Nanobody substitutions against the heme-degrading monooxygenase IsdG

Target, IsdG: MFIAMNRFRIAKGQEDAFERIWLGRDSRLAELPGFLGFHLLKGPAAEDHTLYASHSSWASRADFDNWTQSEQFRSAHSSSGAGAGPGLYLGPPQFEGFEVRQTVPAAA

Starting nanobody, numbered sequentially along the chain: QVQLQESGGGLVQAGGSLRLSCAASGSTRNIISMGWYRQAPGKQREFVAISDLWFPIYAGSVKGRFTISRDNAKNTVYLQMNSLEPEDTAVYYCNVWNFTNQYWGQGTQVTVSA

Folding the sequences together gives this model.
């Protein structure tokens, strides 16, 4: 299992605008082989930003890589205006990929 | 090892357009994001636009004027720069992140005359 995380530093006061981007998009992730789930995470507030992260889970690293080469990925990147609000981002996002080494499932 | 080849810079009058290209070669299988930074003389290198995992992301100063696009089959990122202003004059650098490393192009000069 592979987890991809992407961290965003969002300017104070722009939290609602950022979250609305995700509510309005059609990622088509559910169509992809090996996709297991997605979360948008709101993290701690700092003085000049609020931390956010996207968290996606995949059956394998190869399934994640296949998504990045897919029509679903290209379609999601066709919008030139997404995330274009002035002062929304304090900088580029930070990507981290994780191979899962242990899973403790919830009781059935 | 990722090699980056930038093109499309040059001299243009204010209000004009340019299209930058950056082709990645070598170990390109794991490229996560591709984007553009710029550095004007005497200034710090600043973020311009990134084709990120989820969305294109733009600096506020280029909102609505610049468009980033990405062709993953060719491992190439493009920056369409419209309505150029003298303040856009800078060296533009291609930037690529793979799973473990960050790579930079040599830079391409963009000069916008009044």
């Amino acid at each position: 299992m592979f987890i991809a995380m992407n961290r965003f530093r969002i300017a104070k006061g722009q939290e609602d605008a950022f979250e609305r981007i995700w509510l309005g998009r059609d990622s088509r992730l559910a169509e992809l082989p090996g996709f297991l789930g997605f979360h948008l995470l709101k993290g701690p507030a700092a003085e000049d930003h609020t931390l956010y992260a996207s968290h996606s889970s995949w059956a394998s690293r190869a399934d994640f890589d296949n998504w990045t080469q897919s029509e679903q990925f290209r379609s999601a990147h066709s919008s030139s205006g997404a995330g274009a609000g002035p002062g929304l981002y304090l900088g580029p996002p930070q990507f981290e990929g994780f191979e899962v080494r242990q899973t403790v499932p919830a009781a059935a | 090892q990722v090699q980056l080849q930038e093109s499309g810079g040059g001299l243009v009058q204010a209000g004009g357009s340019l299209r930058l290209s950056c082709a990645a070669s070598g170990s390109t299988r794991n490229i996560i994001s591709m984007g553009w930074y710029r550095q004007a003389p005497g200034k710090q290198r600043e973020f311009v636009a990134i084709s990120d995992l989820w969305f294109p992301i733009y600096a506020g100063s280029v909102k609505g004027r610049f468009t980033i696009s990405r062709d993953n089959a060719k491992n190439t990122v493009y920056l369409q720069m419209n309505s150029l202003e003298p303040e856009d004059t800078a060296v533009y650098y291609c930037n690529v992140w793979n799973f473990t490393n960050q790579y930079w192009g040599q830079g391409t000069q963009v000069t916008v005359s009044a």

All structures and binding outcomes here were computed, and none was tested by experiment.

Round 1. N30Y/I57M weakened predicted binding relative to the starting design, which remained the parent. In CDR1, Asn30 had hydrogen-bonded to the target's helical Arg61, whereas tyrosine lay against Arg61 and Asp65 without that bond. In CDR2, methionine touched the same target residues as Ile57: Phe8, Tyr89 and Pro93. The lost hydrogen bond or the greater flexibility of methionine could have been responsible.

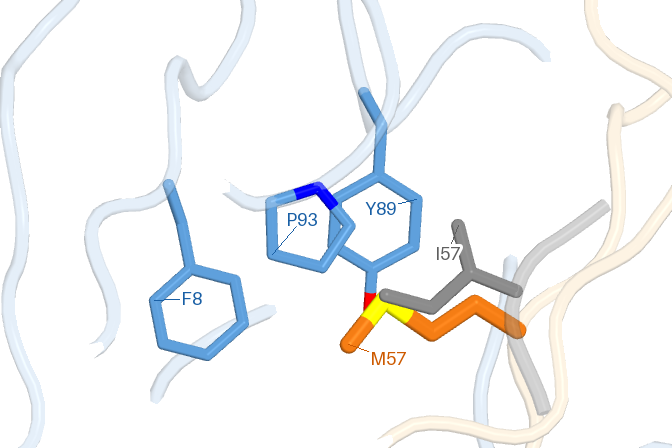
I57M beside target Phe8, Tyr89 and Pro93, with the old side chain in gray, the new one in orange and target residues in blue. These views use one predicted model apiece and draw its polar contacts as dashes; some don't hold up in repeat predictions, and the text doesn't count them.

Round 2. Y58W left predicted affinity essentially unchanged and was not kept. Tyr58 of CDR2 had only grazed Gly83 and Ala84 in a glycine-rich target loop, and tryptophan rested on nearby Gly81. That stretch offers few side chains to enclose a ring, which may be why a larger one gained nothing.

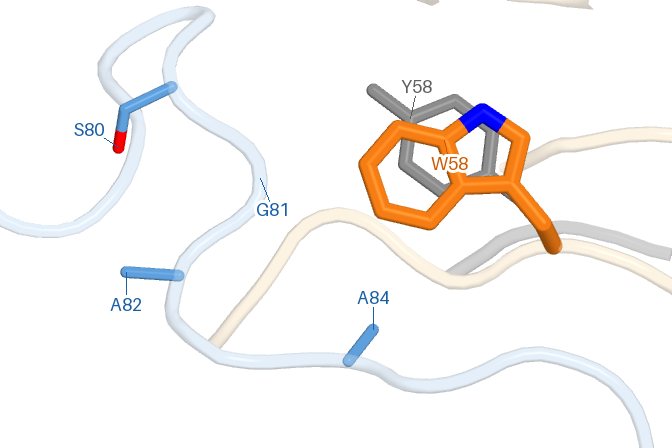
Y58W with target Ser80, Gly81, Ala82 and Ala84.

Round 3. With L53R/F55Y, both in CDR2, the nanobody was far less likely to bind, by the model, and could not be placed reliably. In the parent, Leu53 sat against the target's Phe64, Trp67 and Phe95, while Phe55 contacted Ile21, Trp22, Arg25 and Ala82. Burying a charged arginine in that aromatic cluster seemed the likelier problem, although the added hydroxyl at 55 was not tested separately.

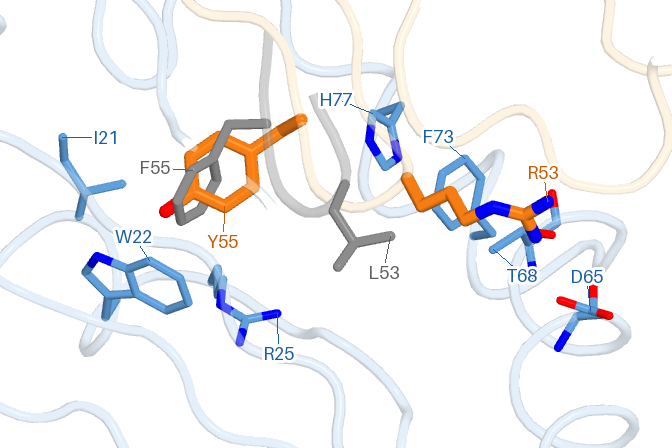
L53R/F55Y laid onto the parent's pose, near target Ile21, Trp22, Arg25, Phe73 and His77.

Round 4. L53P/Y58F decreased predicted affinity and left the binding geometry uncertain. Besides its aromatic contacts, Leu53 had made a backbone hydrogen bond to target His77. Proline has a shorter reach, lacks an amide hydrogen and restricts the backbone, so it could have disturbed both interactions. Removing the hydroxyl from the peripheral Tyr58 was probably the smaller insult.

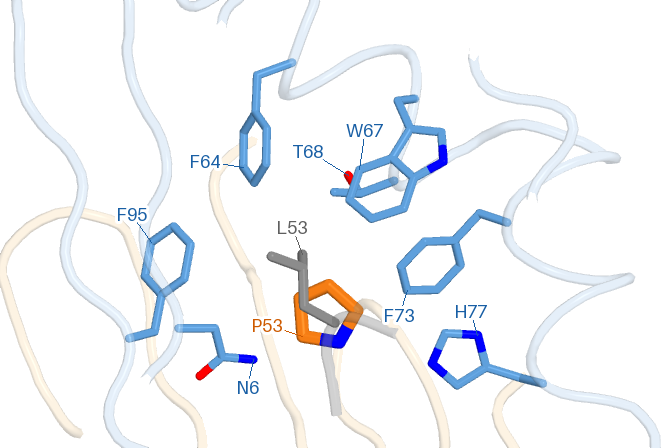
L53P among target Phe64, Trp67, His77 and Phe95.

Round 5. For D52L/Y58W, predicted binding was weaker, and no dependable pose emerged. Asp52 of CDR2 had hydrogen-bonded to Asn6 on a target strand, made a backbone bond to His77 and leaned on Pro93. Since Y58W alone had been neutral, the loss pointed to D52L, presumably because leucine cannot supply a polar partner for Asn6.

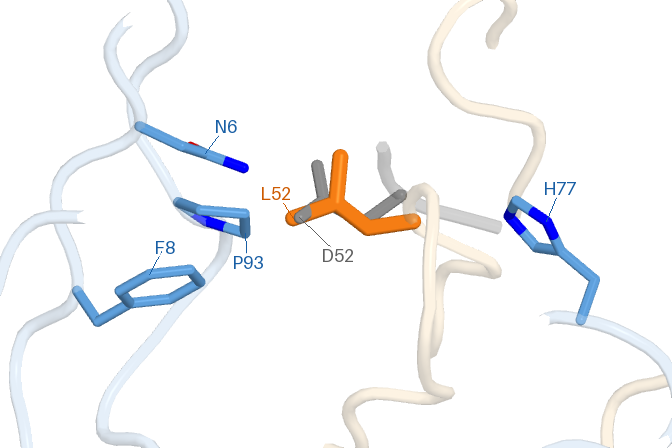
D52L with target Asn6, Phe8, His77 and Pro93.

Round 6. L53N/F99Y caused a large decrease in predicted affinity, with no trustworthy placement on the target. Phe99 of CDR3 had lain against the target's Phe2, Arg61, Phe95 and Gly97, so it shared Phe95 with the binder's Leu53. Both substitutions brought polar groups to this largely hydrophobic surface. That probably carried a desolvation cost, though their shares could not be separated.

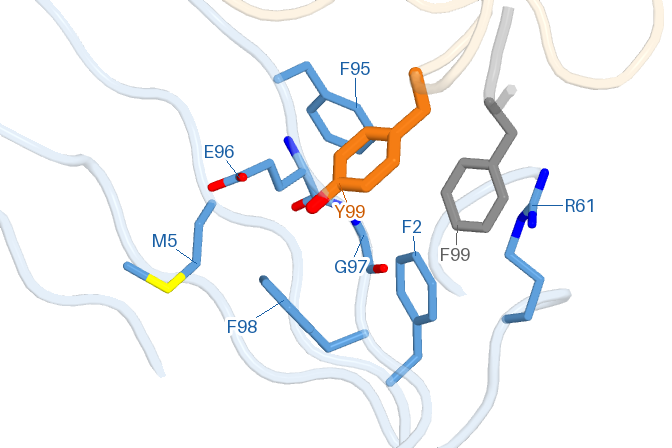
F99Y laid onto the parent's pose, near target Phe2, Arg61, Phe95 and Gly97.

Round 7. P56D strengthened predicted binding, and the variant became the parent. Pro56 of CDR2 had brushed the target's Ser79 and Ala82, and aspartate made only a glancing contact with His77. Elsewhere, the binder's Arg29 gained a hydrogen bond to target Asn66, while its Ile57 lost contact with Phe8. The local contacts did not explain the gain, although removing proline may have let CDR2 settle more comfortably.

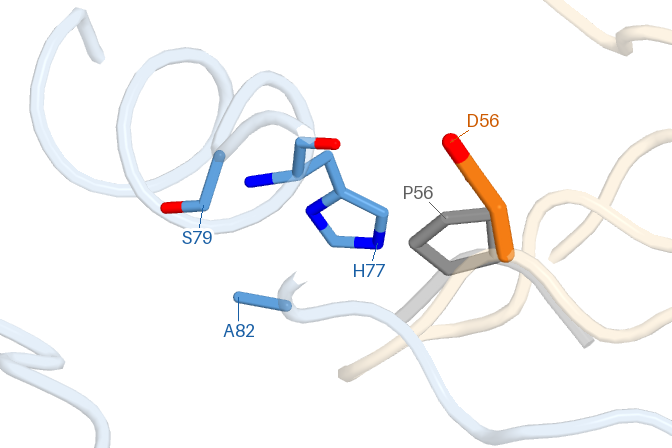
P56D near target His77, Ser79 and Ala82.

Round 8. By the model, D52T/L53F was much less likely to bind than the new parent, and its pose was unresolved. Threonine removed the carboxylate that had bonded to target Asn6. Phenylalanine kept position 53 hydrophobic, but may have been too bulky for the space leucine occupied among the target's Asn6, Phe64, Trp67 and Phe95. Either change could have unseated the loop.

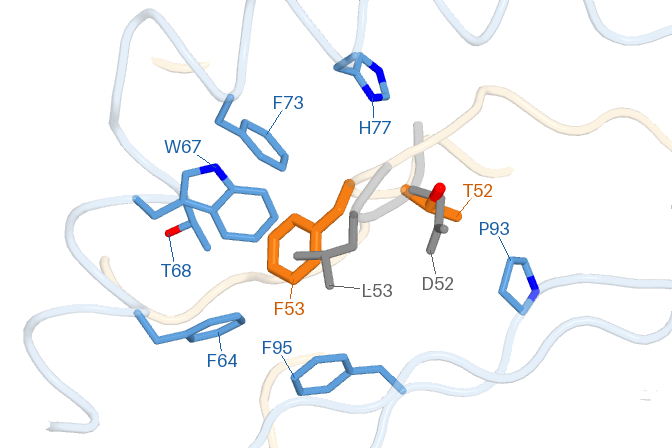
D52T/L53F with target Phe64, Trp67, His77, Pro93 and Phe95.

Round 9. Predicted affinity fell sharply with D52N/F99N. Asn52 retained the backbone bond to target His77 and the contact with Pro93, but lost the hydrogen bond to Asn6 despite being nearly the same shape as aspartate. Asn99 merely skimmed the Arg61 and Phe95 surface that phenylalanine had covered, and the bond from binder Arg29 to Asn66 also disappeared. A polar anchor and a hydrophobic contact were thus lost together, and both may have mattered.

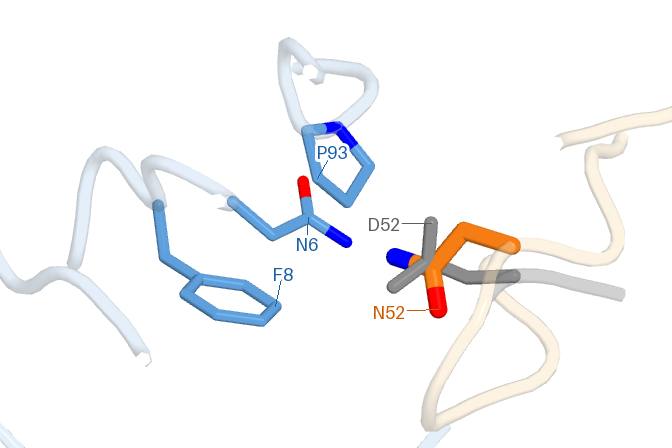
D52N beside target Asn6, Phe8 and Pro93.

Round 10. N30D/F55L gave weaker predicted binding. Asn30 had hardly engaged the target in this parent; aspartate formed a salt bridge with Arg61, but also came close to the like-charged Asp65, which may have offset the benefit. Leu55 kept the target's Ile21 and Trp22 while losing phenylalanine's contacts with Phe8 and Arg25. The neighboring Trp54 picked up a backbone bond to Arg25, yet this did not rescue the pair.

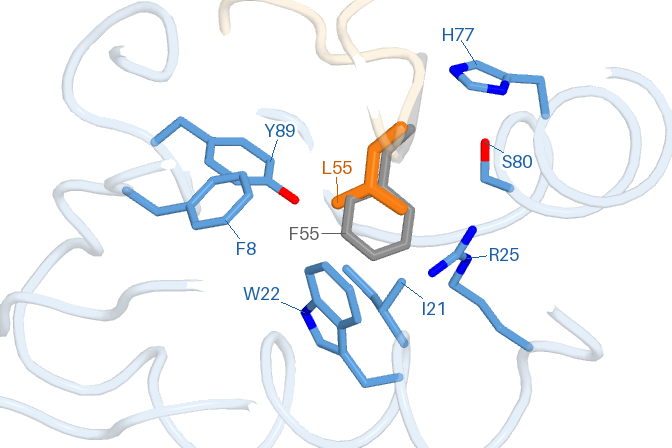
F55L with target Phe8, Ile21, Trp22 and Arg25.

Round 11. The CDR2 pair S51G/I57F made binding less likely, by the model. Ser51 had just reached target His77, and glycine made no consistent contact. Phe57 lay on the target's Tyr89 and Pro93 as isoleucine had, so the ring recruited no new partner. The contacts changed too little to explain the result, though glycine may have loosened the loop.

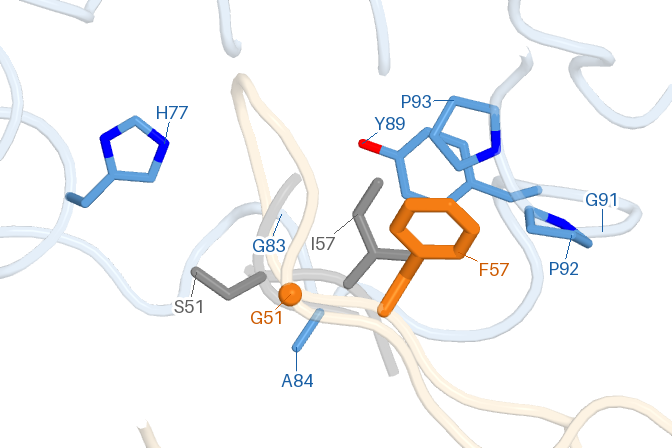
S51G/I57F near target His77, Tyr89, Pro92 and Pro93.

Round 12. F99L made no appreciable difference to predicted affinity, and the parent was retained. Leucine held on to the target's Arg61 and Phe95 and exchanged Phe2 for Phe64. This single substitution suggested that position 99 did not need an aromatic ring, because an aliphatic side chain could cover the patch about as well.

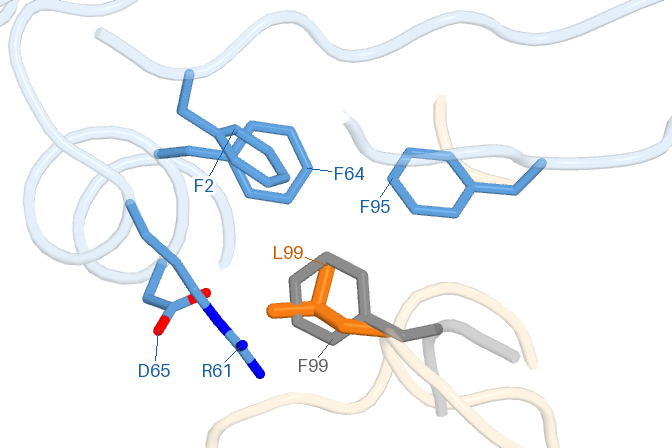
F99L among target Phe2, Arg61, Phe64 and Phe95.

Round 13. Predicted binding was much weaker for F55R/D56S, and the model found no convincing pose. Phe55 had contacted the target's Phe8, Ile21, Trp22 and Arg25, so arginine would have brought a long, positively charged side chain close to another arginine. Repulsion was a plausible cause, but serine also replaced the aspartate that had helped in round 7.

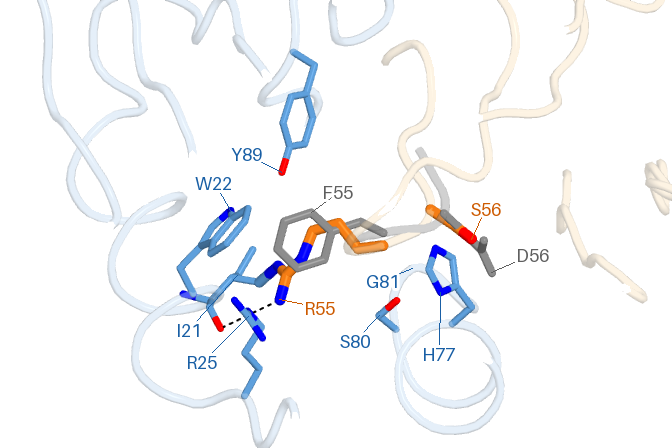
F55R/D56S with target Ile21, Trp22, Arg25 and His77.

Round 14. W54Q/D56Q greatly decreased predicted affinity and left the complex poorly defined. Trp54 had been the most extensively engaged residue of CDR2, touching the target's Asn6, Trp22, Arg25, Leu29, Phe38 and Trp67 and hydrogen-bonding to its Ser54. Glutamine could hardly fill so large and hydrophobic a pocket. This probably dominated the result, although the loss of Asp56 may have added to it.

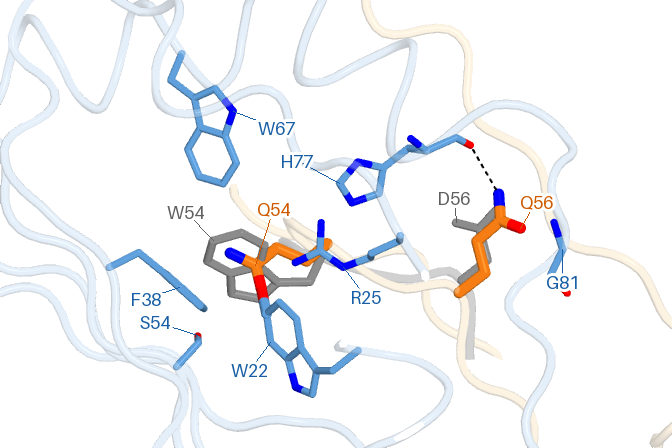
W54Q/D56Q with target Trp22, Arg25, Phe38, Ser54, Trp67 and His77.

Round 15. I50F/F99V increased predicted affinity, and both substitutions were carried forward. Ile50 of CDR2 had scarcely reached target Pro92, whereas phenylalanine packed against it, now joined by framework Tyr37. Val99 kept the target's Arg61 and Phe95 but gave up Phe2. Framework Lys63 gained a hydrogen bond to the backbone of target Pro86, while the Arg29 bond to Asn66 was lost. Aromatic rings pack well on proline, making Phe50 an attractive explanation, though valine's contribution was not isolated.

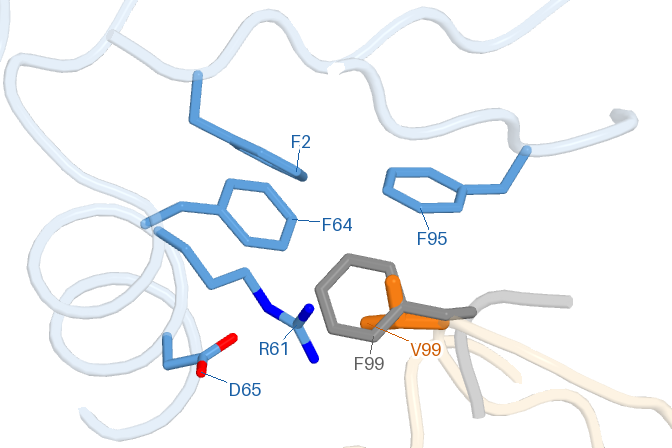
F99V near target Phe2, Arg61, Phe64 and Phe95.

Round 16. F50Q weakened predicted binding, so phenylalanine stayed. Glutamine only grazed the target's Pro92 and Pro93. Three other binder contacts went too: Tyr37 with Pro92, Tyr58 with Ala82 and Lys63 with Gly83. Because this was a single substitution, it supported the idea that the ring at 50 helped hold this face of the nanobody against the target's long loop.

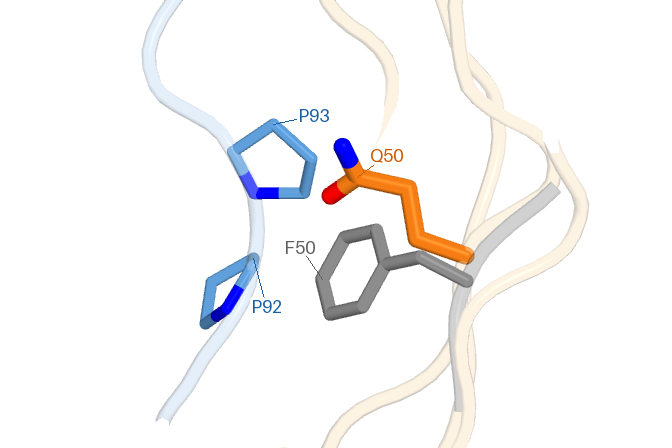
F50Q beside target Pro92 and Pro93.

Round 17. With S51H/F55N, predicted binding became much stronger, and the pair was kept. Where serine had barely reached target His77, His51 both packed against it and hydrogen-bonded to it. Asn55 traded phenylalanine's contacts with Phe8, Ile21, Trp22 and Arg25 for a hydrogen bond to Arg25. The binder's Trp54 gained a backbone bond to His77 while losing its packing on Asn6 and Ser54. Its Arg29 regained Asn66 and reached Gln69, and Ile32 let go of Phe64. The new polar contacts apparently outweighed the lost packing, but neither substitution could be credited alone.

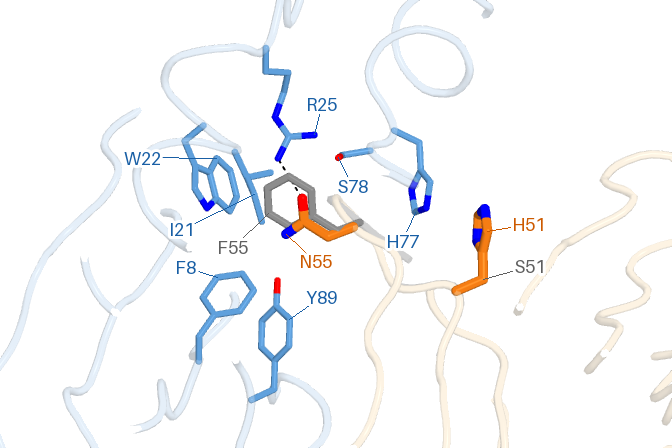
S51H/F55N with target Ile21, Trp22, Arg25, His77 and Ser78.

The round 17 variant was the best of the run. It carried I50F/S51H/F55N/P56D/F99V, had a confidently modelled interface and was far more likely to bind than the starting design, by the model.

Final nanobody: QVQLQESGGGLVQAGGSLRLSCAASGSTRNIISMGWYRQAPGKQREFVAFHDLWNDIYAGSVKGRFTISRDNAKNTVYLQMNSLEPEDTAVYYCNVWNVTNQYWGQGTQVTVSA

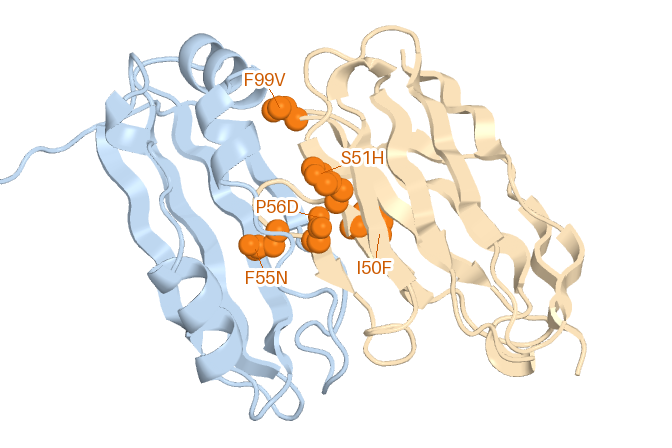
The final complex, with the target in pale blue, the nanobody in pale orange and the side chains that differ from the start as orange spheres.

Against this target, the predictions favored an interface carried by CDR2, with a hydrophobic center. Trp54 supplied a large ring for the pocket formed by the target's Trp22, Leu29, Phe38 and Trp67, and Leu53 a medium aliphatic side chain against Trp67, Phe73 and Phe95. Asp52 beside them bonded to target Asn6. Every variant that altered one of these three lost predicted affinity, although each also carried a second substitution.

Around that center, the model favored hydrogen-bonding side chains: histidine at 51 for target His77, asparagine at 55 for Arg25, and aspartate at 56, which in the final complex bonded to His77 and, through its backbone, to Ser78. On the flanks it favored nonpolar packing, with Phe50 on target Pro92 alongside framework Tyr37 and Phe47, and Ile57 on Tyr89 and Pro93. Position 99 accepted phenylalanine, leucine or valine against Arg61 and Phe95.

The predictions argued against glutamine at 50 and, less directly, against removing the carboxylate at 52, shrinking Trp54, or putting charge, polarity, proline or extra bulk at 53. Variants with arginine at 55 or a polar residue at 99 also fared poorly, and a larger ring at 58 brought no predicted benefit.